# Side-chain swaps in a minibinder against a Bacteroidota sensor of ECF-type sigma factor

The target is a sensor of ECF-type sigma factor from Bacteroidota.

Target sequence: MKKYCLLIIIFVFSLATATAQENRREVIAAQKVAYFTRQLSLSPQEARLFWPVYDEFTAKRDKIVEQRNTITRNVGKNFRNMSEKELEEAGDELIRLNLQEAELKAEYHNKFKEVLTPSKVVRLYHAENGFKNYLLNQLRSRRENMQANQRRKFQ

Starting binder sequence: MEFDEEDKEILSMLSPEDAEQYKEIKEIFEEEGIEFDSDEYRSVFLSGPNGNYALALFLQEKIADLGD

Structure prediction before any mutation:
Amino acid sequence: MKKYCLLIIIFVFSLATATAQENRREVIAAQKVAYFTRQLSLSPQEARLFWPVYDEFTAKRDKIVEQRNTITRNVGKNFRNMSEKELEEAGDELIRLNLQEAELKAEYHNKFKEVLTPSKVVRLYHAENGFKNYLLNQLRSRRENMQANQRRKFQ
Amino acid sequence: MEFDEEDKEILSMLSPEDAEQYKEIKEIFEEEGIEFDSDEYRSVFLSGPNGNYALALFLQEKIADLGD
């Protein structure tokens, strides 16, 4: 009986932790949607057509980025132990992945033109560059808030 | 903030803007106790034309994992 109570408590605690983490990921995802919707001035109609296309694009791009990161990480870690042939193959693959991403971007540029005006397609590319800075500002704000709270606690 | 020899090597290869972002983000992560893979972190900054998107994905994951 006591061991089942402990197992139930451990399970409930684990579920609460996973739920809290999932909520934070949903907040970040909602912030991304709000950021892009604002930067592109998306109407409800445009948003309904845009997001499925954009999500499909980023799912494919994420796979390419992960493949590049794997190669770059391996080269950085093992450079001194890699043969010239292994380094040549890594360089070839990095260039191939860059080409693959450029081709994906060109394909989806045509799809974005089907659902957005030309001005909003250009704004999309601006918004992508700006989103990194948006996330950086969230980190800066979290650090500033924690520092201010710490000063308050010691006053 | 102390940067090891691998950090110094990467910083020498980055533009001034990217080098400042590298230092700032790493300092925040260390001050806030955010765990990250050093090899992954370096690879994100060496992504070339993909750098902003790769960094955005990395930050998005780490911010989502932050506790209050």

All structures and outcomes described here are predictions from a structural model, and none has been verified by measurement.

## E24S+E32R

With E24S+E32R, computed binding goes down sharply. In the starting design, our first template, binder E24 forms a salt bridge with target R140, and binder E32 rests against target M146. The swapped binder cannot be placed reliably, so there are no new contacts to read. Serine gives up the salt bridge, and arginine brings positive charge toward target R142 and R143; either could be responsible.

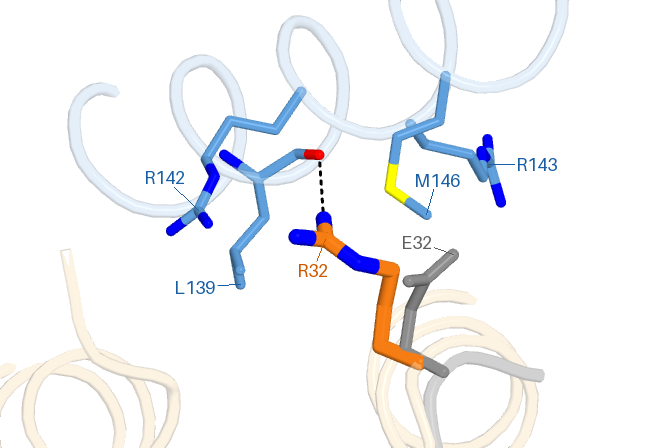
E32R beside target L139, R142, R143 and M146, with the old side chain in gray, the new one in orange and target residues in blue. Dashes in these pictures mark polar contacts in a single prediction; the text counts only contacts that most of the models share.

## L46W+L55I

L46W+L55I leaves predicted affinity about the same. Binder L46, in helix 3, only grazes target T72, whereas tryptophan lies against T72 and G76. In helix 4, isoleucine keeps the contact that L55 makes with target K132. Meanwhile, binder loop residues S47 and N50 lose hydrogen bonds to target R68 and E101, which may offset the added surface. The template stays.

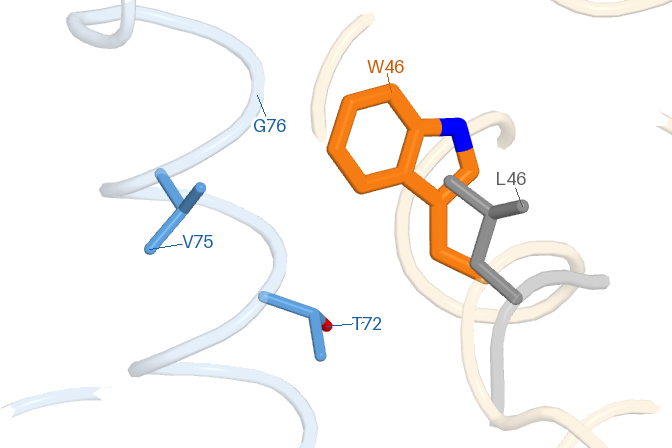
L46W with target T72, V75 and G76.

## E32M

E32M is predicted to strengthen binding greatly. Where glutamate at this helix 2 position touches only target M146, methionine lies against R142, R143 and M146. Arginine has a hydrocarbon stretch beneath its charged tip, and a flexible nonpolar side chain probably fits these stems better than a carboxylate that prefers water. Other contacts rearrange too: binder A56 reaches target F131, while binder N52 loses its hydrogen bond to target K132. This design becomes the template.

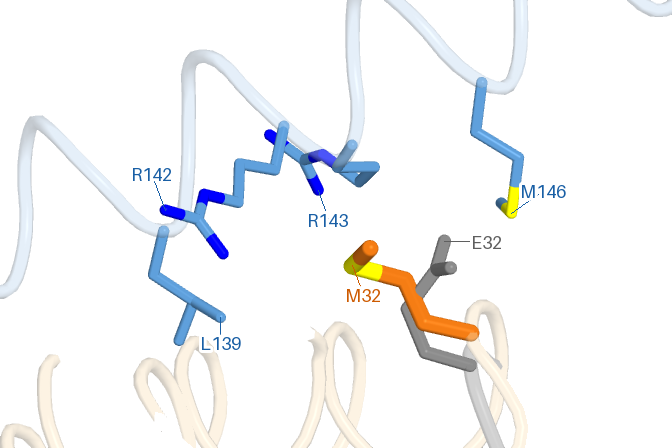
E32M among target L139, R142, R143 and M146.

## E31D

Computed binding hardly moves with E31D. Binder E31 forms a salt bridge with target R143, and the shorter aspartate keeps it while nestling against the same arginine. Contact with target L139 passes from binder I28 and F29 to binder L59. Either acid appears to serve here, and the template keeps E31.

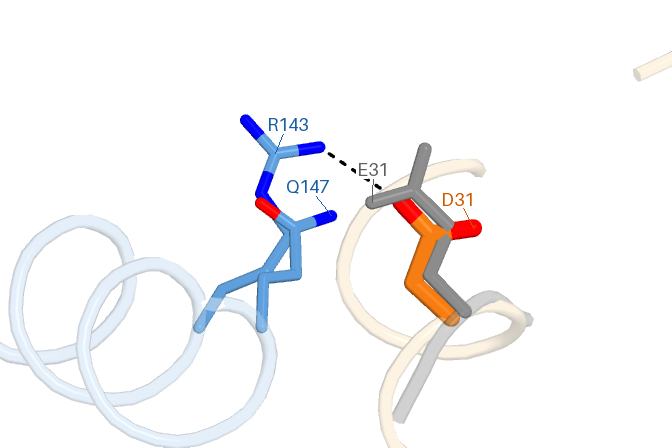
E31D next to target R143 and Q147.

## E24T

Predicted affinity decreases with E24T. Binder E24 reaches from helix 2 to pair with target R140, but threonine is short and uncharged and scarcely meets it. Because this swap comes alone, it suggests that the salt bridge is useful, and that its loss contributed to the drop with E24S+E32R. The swap is not kept.

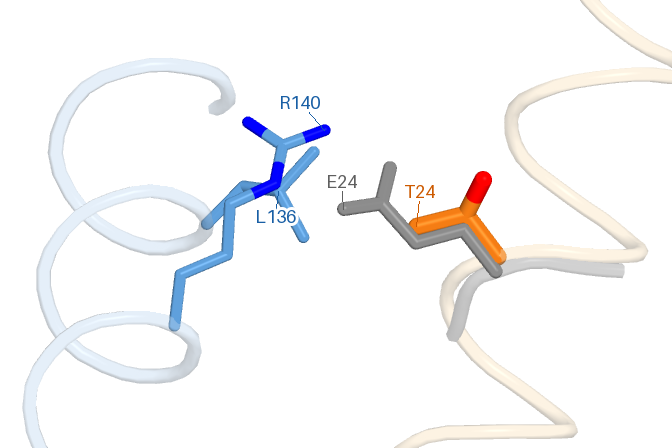
E24T with target L136 and R140.

## Y53R+I63V

The Y53R+I63V design is predicted to bind worse. Binder Y53, in helix 4, lies across target R61, D62 and V65 and hydrogen-bonds to D62. Arginine makes a salt bridge with D62 instead, but sits near the like charges of target K32 and R61. Binder I63 touches target L135 and L139, with a backbone hydrogen bond to R142; the smaller valine touches only target I28 and L139. Repulsion and thinner packing are both plausible costs, and neither swap is carried forward.

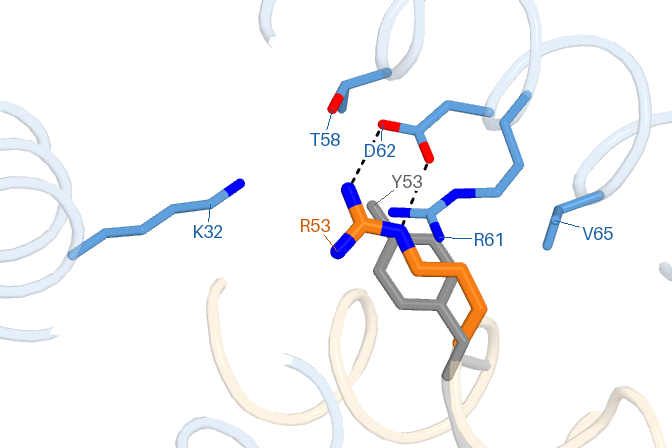
Y53R amid target K32, T58, R61, D62 and V65.

## D65S

D65S makes little difference to predicted affinity. Binder D65, late in helix 4, forms a salt bridge with target R24, while serine only brushes target Q21 and R24. Several hydrogen bonds elsewhere change partners. Unlike the salt bridge from binder E24, this one seems dispensable, perhaps because water or the rearranged contacts compensate. The template is unchanged.

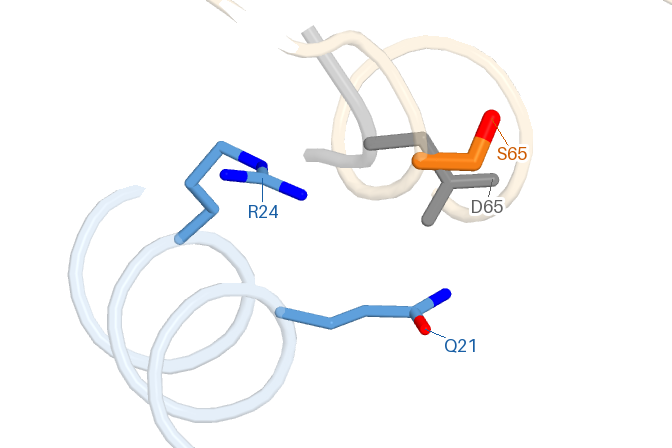
D65S near target Q21 and R24.

## Q21R+E31M

Q21R+E31M is predicted to impair binding severely. Binder Q21, in helix 2, hydrogen-bonds to target K132 and leans on K132 and L136. Arginine loses those contacts and puts a positive charge beside the lysine. At binder position 31, methionine touches target R143 and Q147 but cannot keep the salt bridge. Both swaps look electrostatically unfavorable, though their shares cannot be separated, and both are dropped.

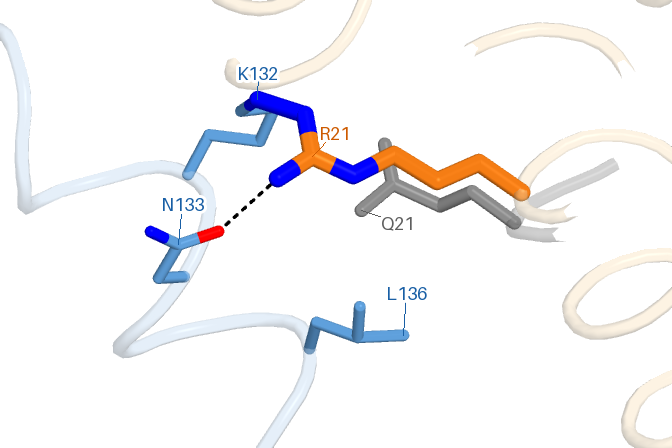
Q21R beside target K132, N133 and L136.

## Y53F

Y53F brings a large decrease in predicted affinity. Phenylalanine lacks only the hydroxyl of binder Y53, yet both the hydrogen bond to target D62 and the packing against D62 and V65 disappear. The ring now touches target R61 and E128. The hydroxyl probably anchors the ring in place, which would fit the milder drop in the design where arginine still engages D62. Tyrosine stays.

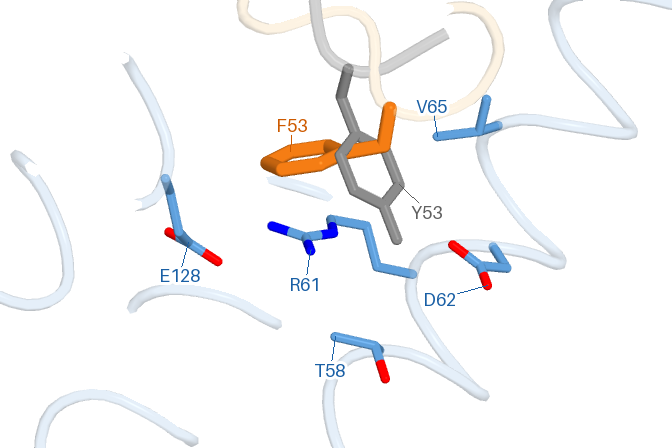
Y53F with target T58, R61, D62, V65 and E128.

## I25K

Computed binding goes down steeply with I25K. Binder I25, in helix 2, makes a hydrophobic contact with target L136; with lysine, the model finds no dependable arrangement of the complex. A likely cause is the cost of placing a charge against leucine, close to the positive target K132. The template retains isoleucine.

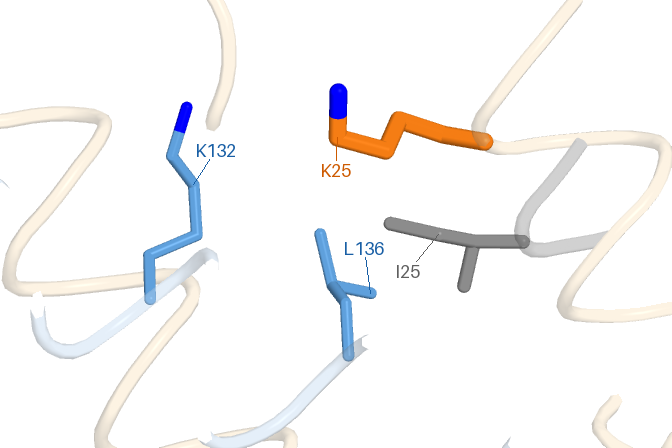
I25K by target K132 and L136.

## A64W

A64W is predicted to weaken binding. Binder A64, in helix 4, sits against target I28, and tryptophan spreads over target R24, V27 and I28. The contacts alone do not explain the decrease, though the bulky ring may be awkward to accommodate. More contact need not mean a better fit, and alanine stays.

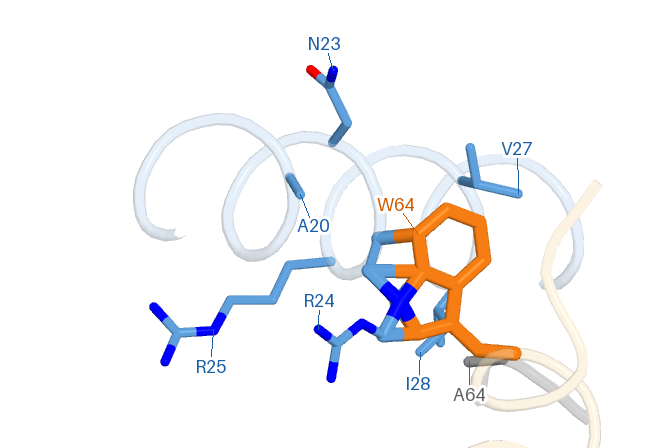
A64W with target A20, N23, R24, R25, V27 and I28.

## Q60M+I63L

Predicted affinity increases with Q60M+I63L. Binder Q60 touches target I28 and hydrogen-bonds to its backbone; methionine gives up that bond but reaches target F131 and L135 as well. One helical turn along, leucine keeps the contacts of binder I63 with target L135 and L139 and adds packing against Q138 and R142, in place of a backbone hydrogen bond to R142. Binder E31 also settles against target R143 and M146 and hydrogen-bonds to Q147.

Together the swaps seem to cover this largely hydrophobic patch more fully, although neither can be credited alone. Both join E32M in the new template.

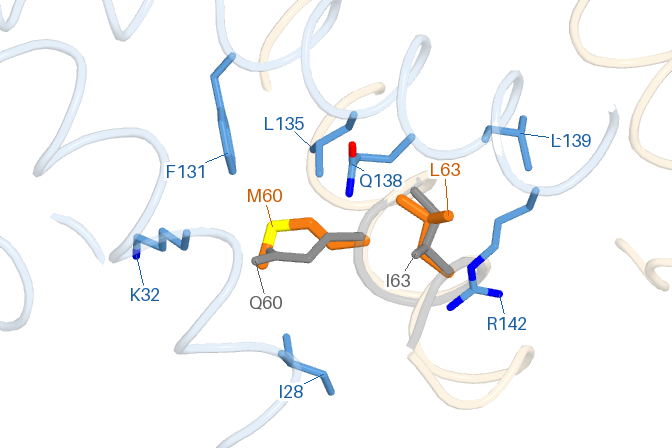
Q60M+I63L against target I28, K32, F131, L135, Q138, L139 and R142.

## Y53F on the updated template

In this background, Y53F is predicted to bind far worse. Binder Y53 still spans target R61, D62 and V65 and hydrogen-bonds to D62, while phenylalanine holds on to R61 alone. Seeing the same loss on a different template supports the inference that the hydroxyl matters, even with fuller packing farther along helix 4. The swap is set aside.

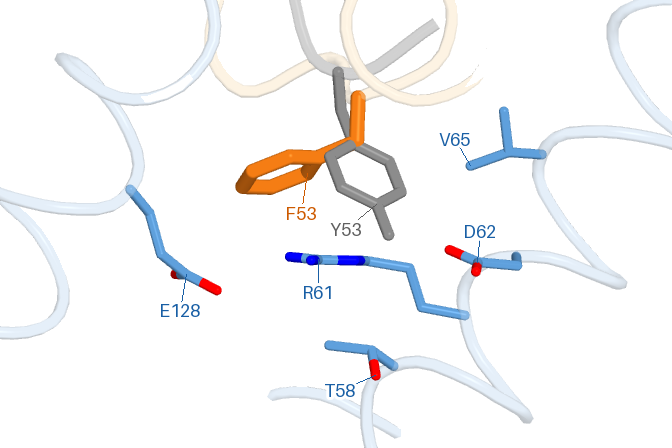
Y53F near target T58, R61, D62, V65 and E128.

## L59E+D68E

With L59E+D68E, predicted affinity decreases sharply. In the template, binder L59 lies against target L135 and L136, and the terminal binder D68 hydrogen-bonds to target R142 through backbone atoms. The new design has no trustworthy docked position. L59E is the likelier cause, since it puts a charge against leucines while D68E only lengthens an acid, but the pairing leaves this uncertain. Neither is kept.

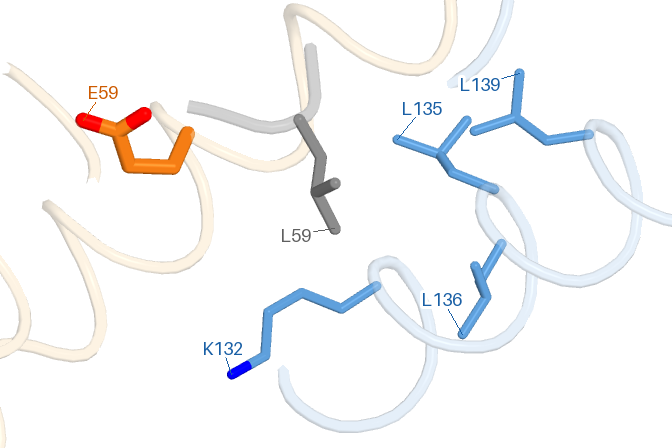
L59E among target K132, L135, L136 and L139.

## S47G

S47G leaves computed binding essentially level. Binder S47, in the loop after helix 3, hydrogen-bonds to target N69. Glycine has no side chain but makes a backbone hydrogen bond to target R68, and binder S43 gains one to target T72. This loop seems able to trade polar contacts at little cost. The template keeps serine.

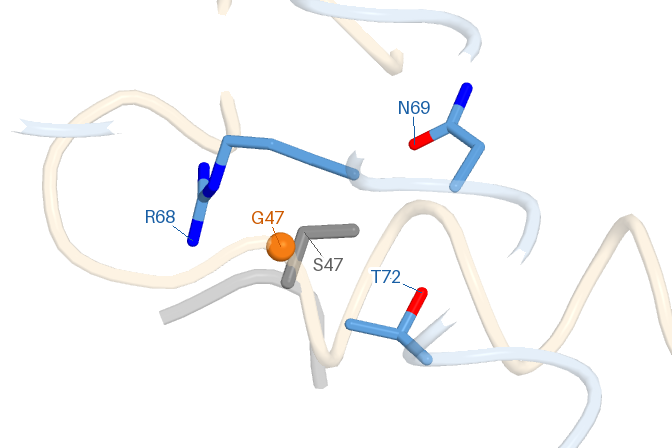
S47G with target R68, N69 and T72.

## E31D+A56V

The E31D+A56V design is predicted to bind about as well as the template. Binder E31 touches target R143 and M146 and hydrogen-bonds to Q147; aspartate concentrates on R143, forming a salt bridge. Valine keeps the contacts of binder A56 with target F131 and K132 and adds L135. There appears to be room for a slightly larger side chain here, but the pair offers no net gain and is not adopted.

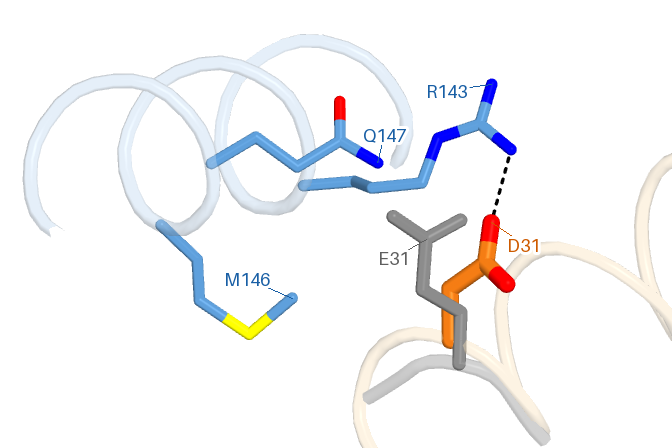
E31D beside target R143, M146 and Q147.

## E24A+D65P

E24A+D65P is predicted to weaken binding greatly. Alanine loses the salt bridge from binder E24 to target R140 and makes no lasting contact. Binder D65 only skims target R24 in this template, and proline sits more closely against it, but the binder as a whole shifts position. The lost salt bridge echoes E24T, and proline, lacking a backbone NH, may also disturb the end of helix 4. The template stands.

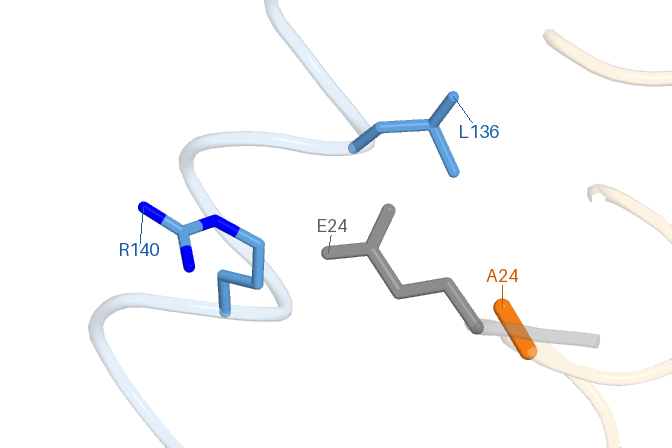
E24A with target L136 and R140.

## Y53D+L63A

Computed binding goes down markedly with Y53D+L63A. Aspartate loses the contacts of binder Y53 with target R61, D62 and V65 and lands near the like charge of target E101. Alanine is too short to maintain the contacts of binder L63 with target L135, Q138, L139 and R142. Each swap strips a well-connected position, so either could account for much of the loss. Neither is carried forward.

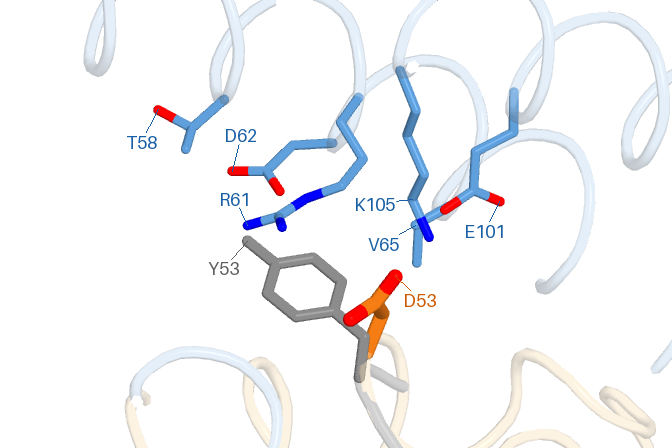
Y53D amid target T58, R61, D62, V65, E101 and K105.

## The best design

The best design carries E32M+Q60M+I63L. It is predicted to bind far better than the starting binder, and its interface is modelled with confidence.

Final binder sequence: MEFDEEDKEILSMLSPEDAEQYKEIKEIFEEMGIEFDSDEYRSVFLSGPNGNYALALFLMEKLADLGD

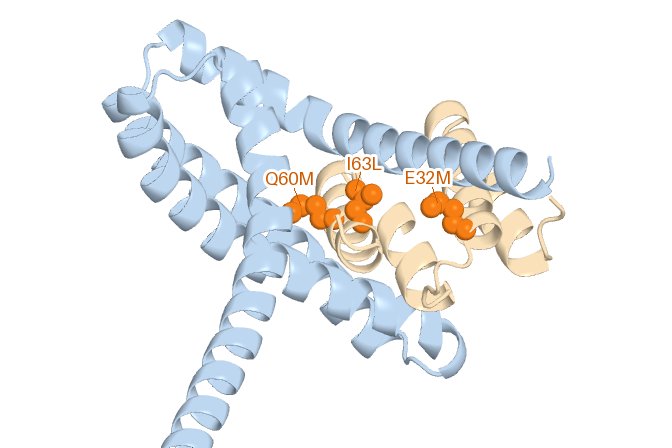
The whole final complex, with the target in pale blue, the binder in pale orange and the side chains that differ from the start as orange spheres.

## What this target wants from a binder

The predictions favor nonpolar side chains from binder helices 2 and 4 over target I28, F131, L135, L136 and L139. Binder I25, I28, F29, L59, M60 and L63 cover this surface, with the last two supported as a pair. Methionine at binder position 32, against target R142, R143 and M146, gives the clearest gain from a single swap.

Around this core, the predictions favor specific polar partners: tyrosine at binder position 53 for target D62, and glutamate at 24 for target R140. Binder position 31 accepts either acid near target R143. Glutamine at 21 suits target K132, though it is never swapped alone. Binder positions 46, 47, 55, 56 and 65 appear more forgiving of the swaps that leave predicted binding level.

The predictions argue against removing the hydroxyl of binder Y53, replacing E24 with a short neutral residue, placing lysine at 25 or putting tryptophan at 64. Paired swaps add more tentative warnings: avoid charge at binder position 59, a smaller side chain at 63, proline at 65, and arginine at 21, 32 or 53, where the target already presents positive charge.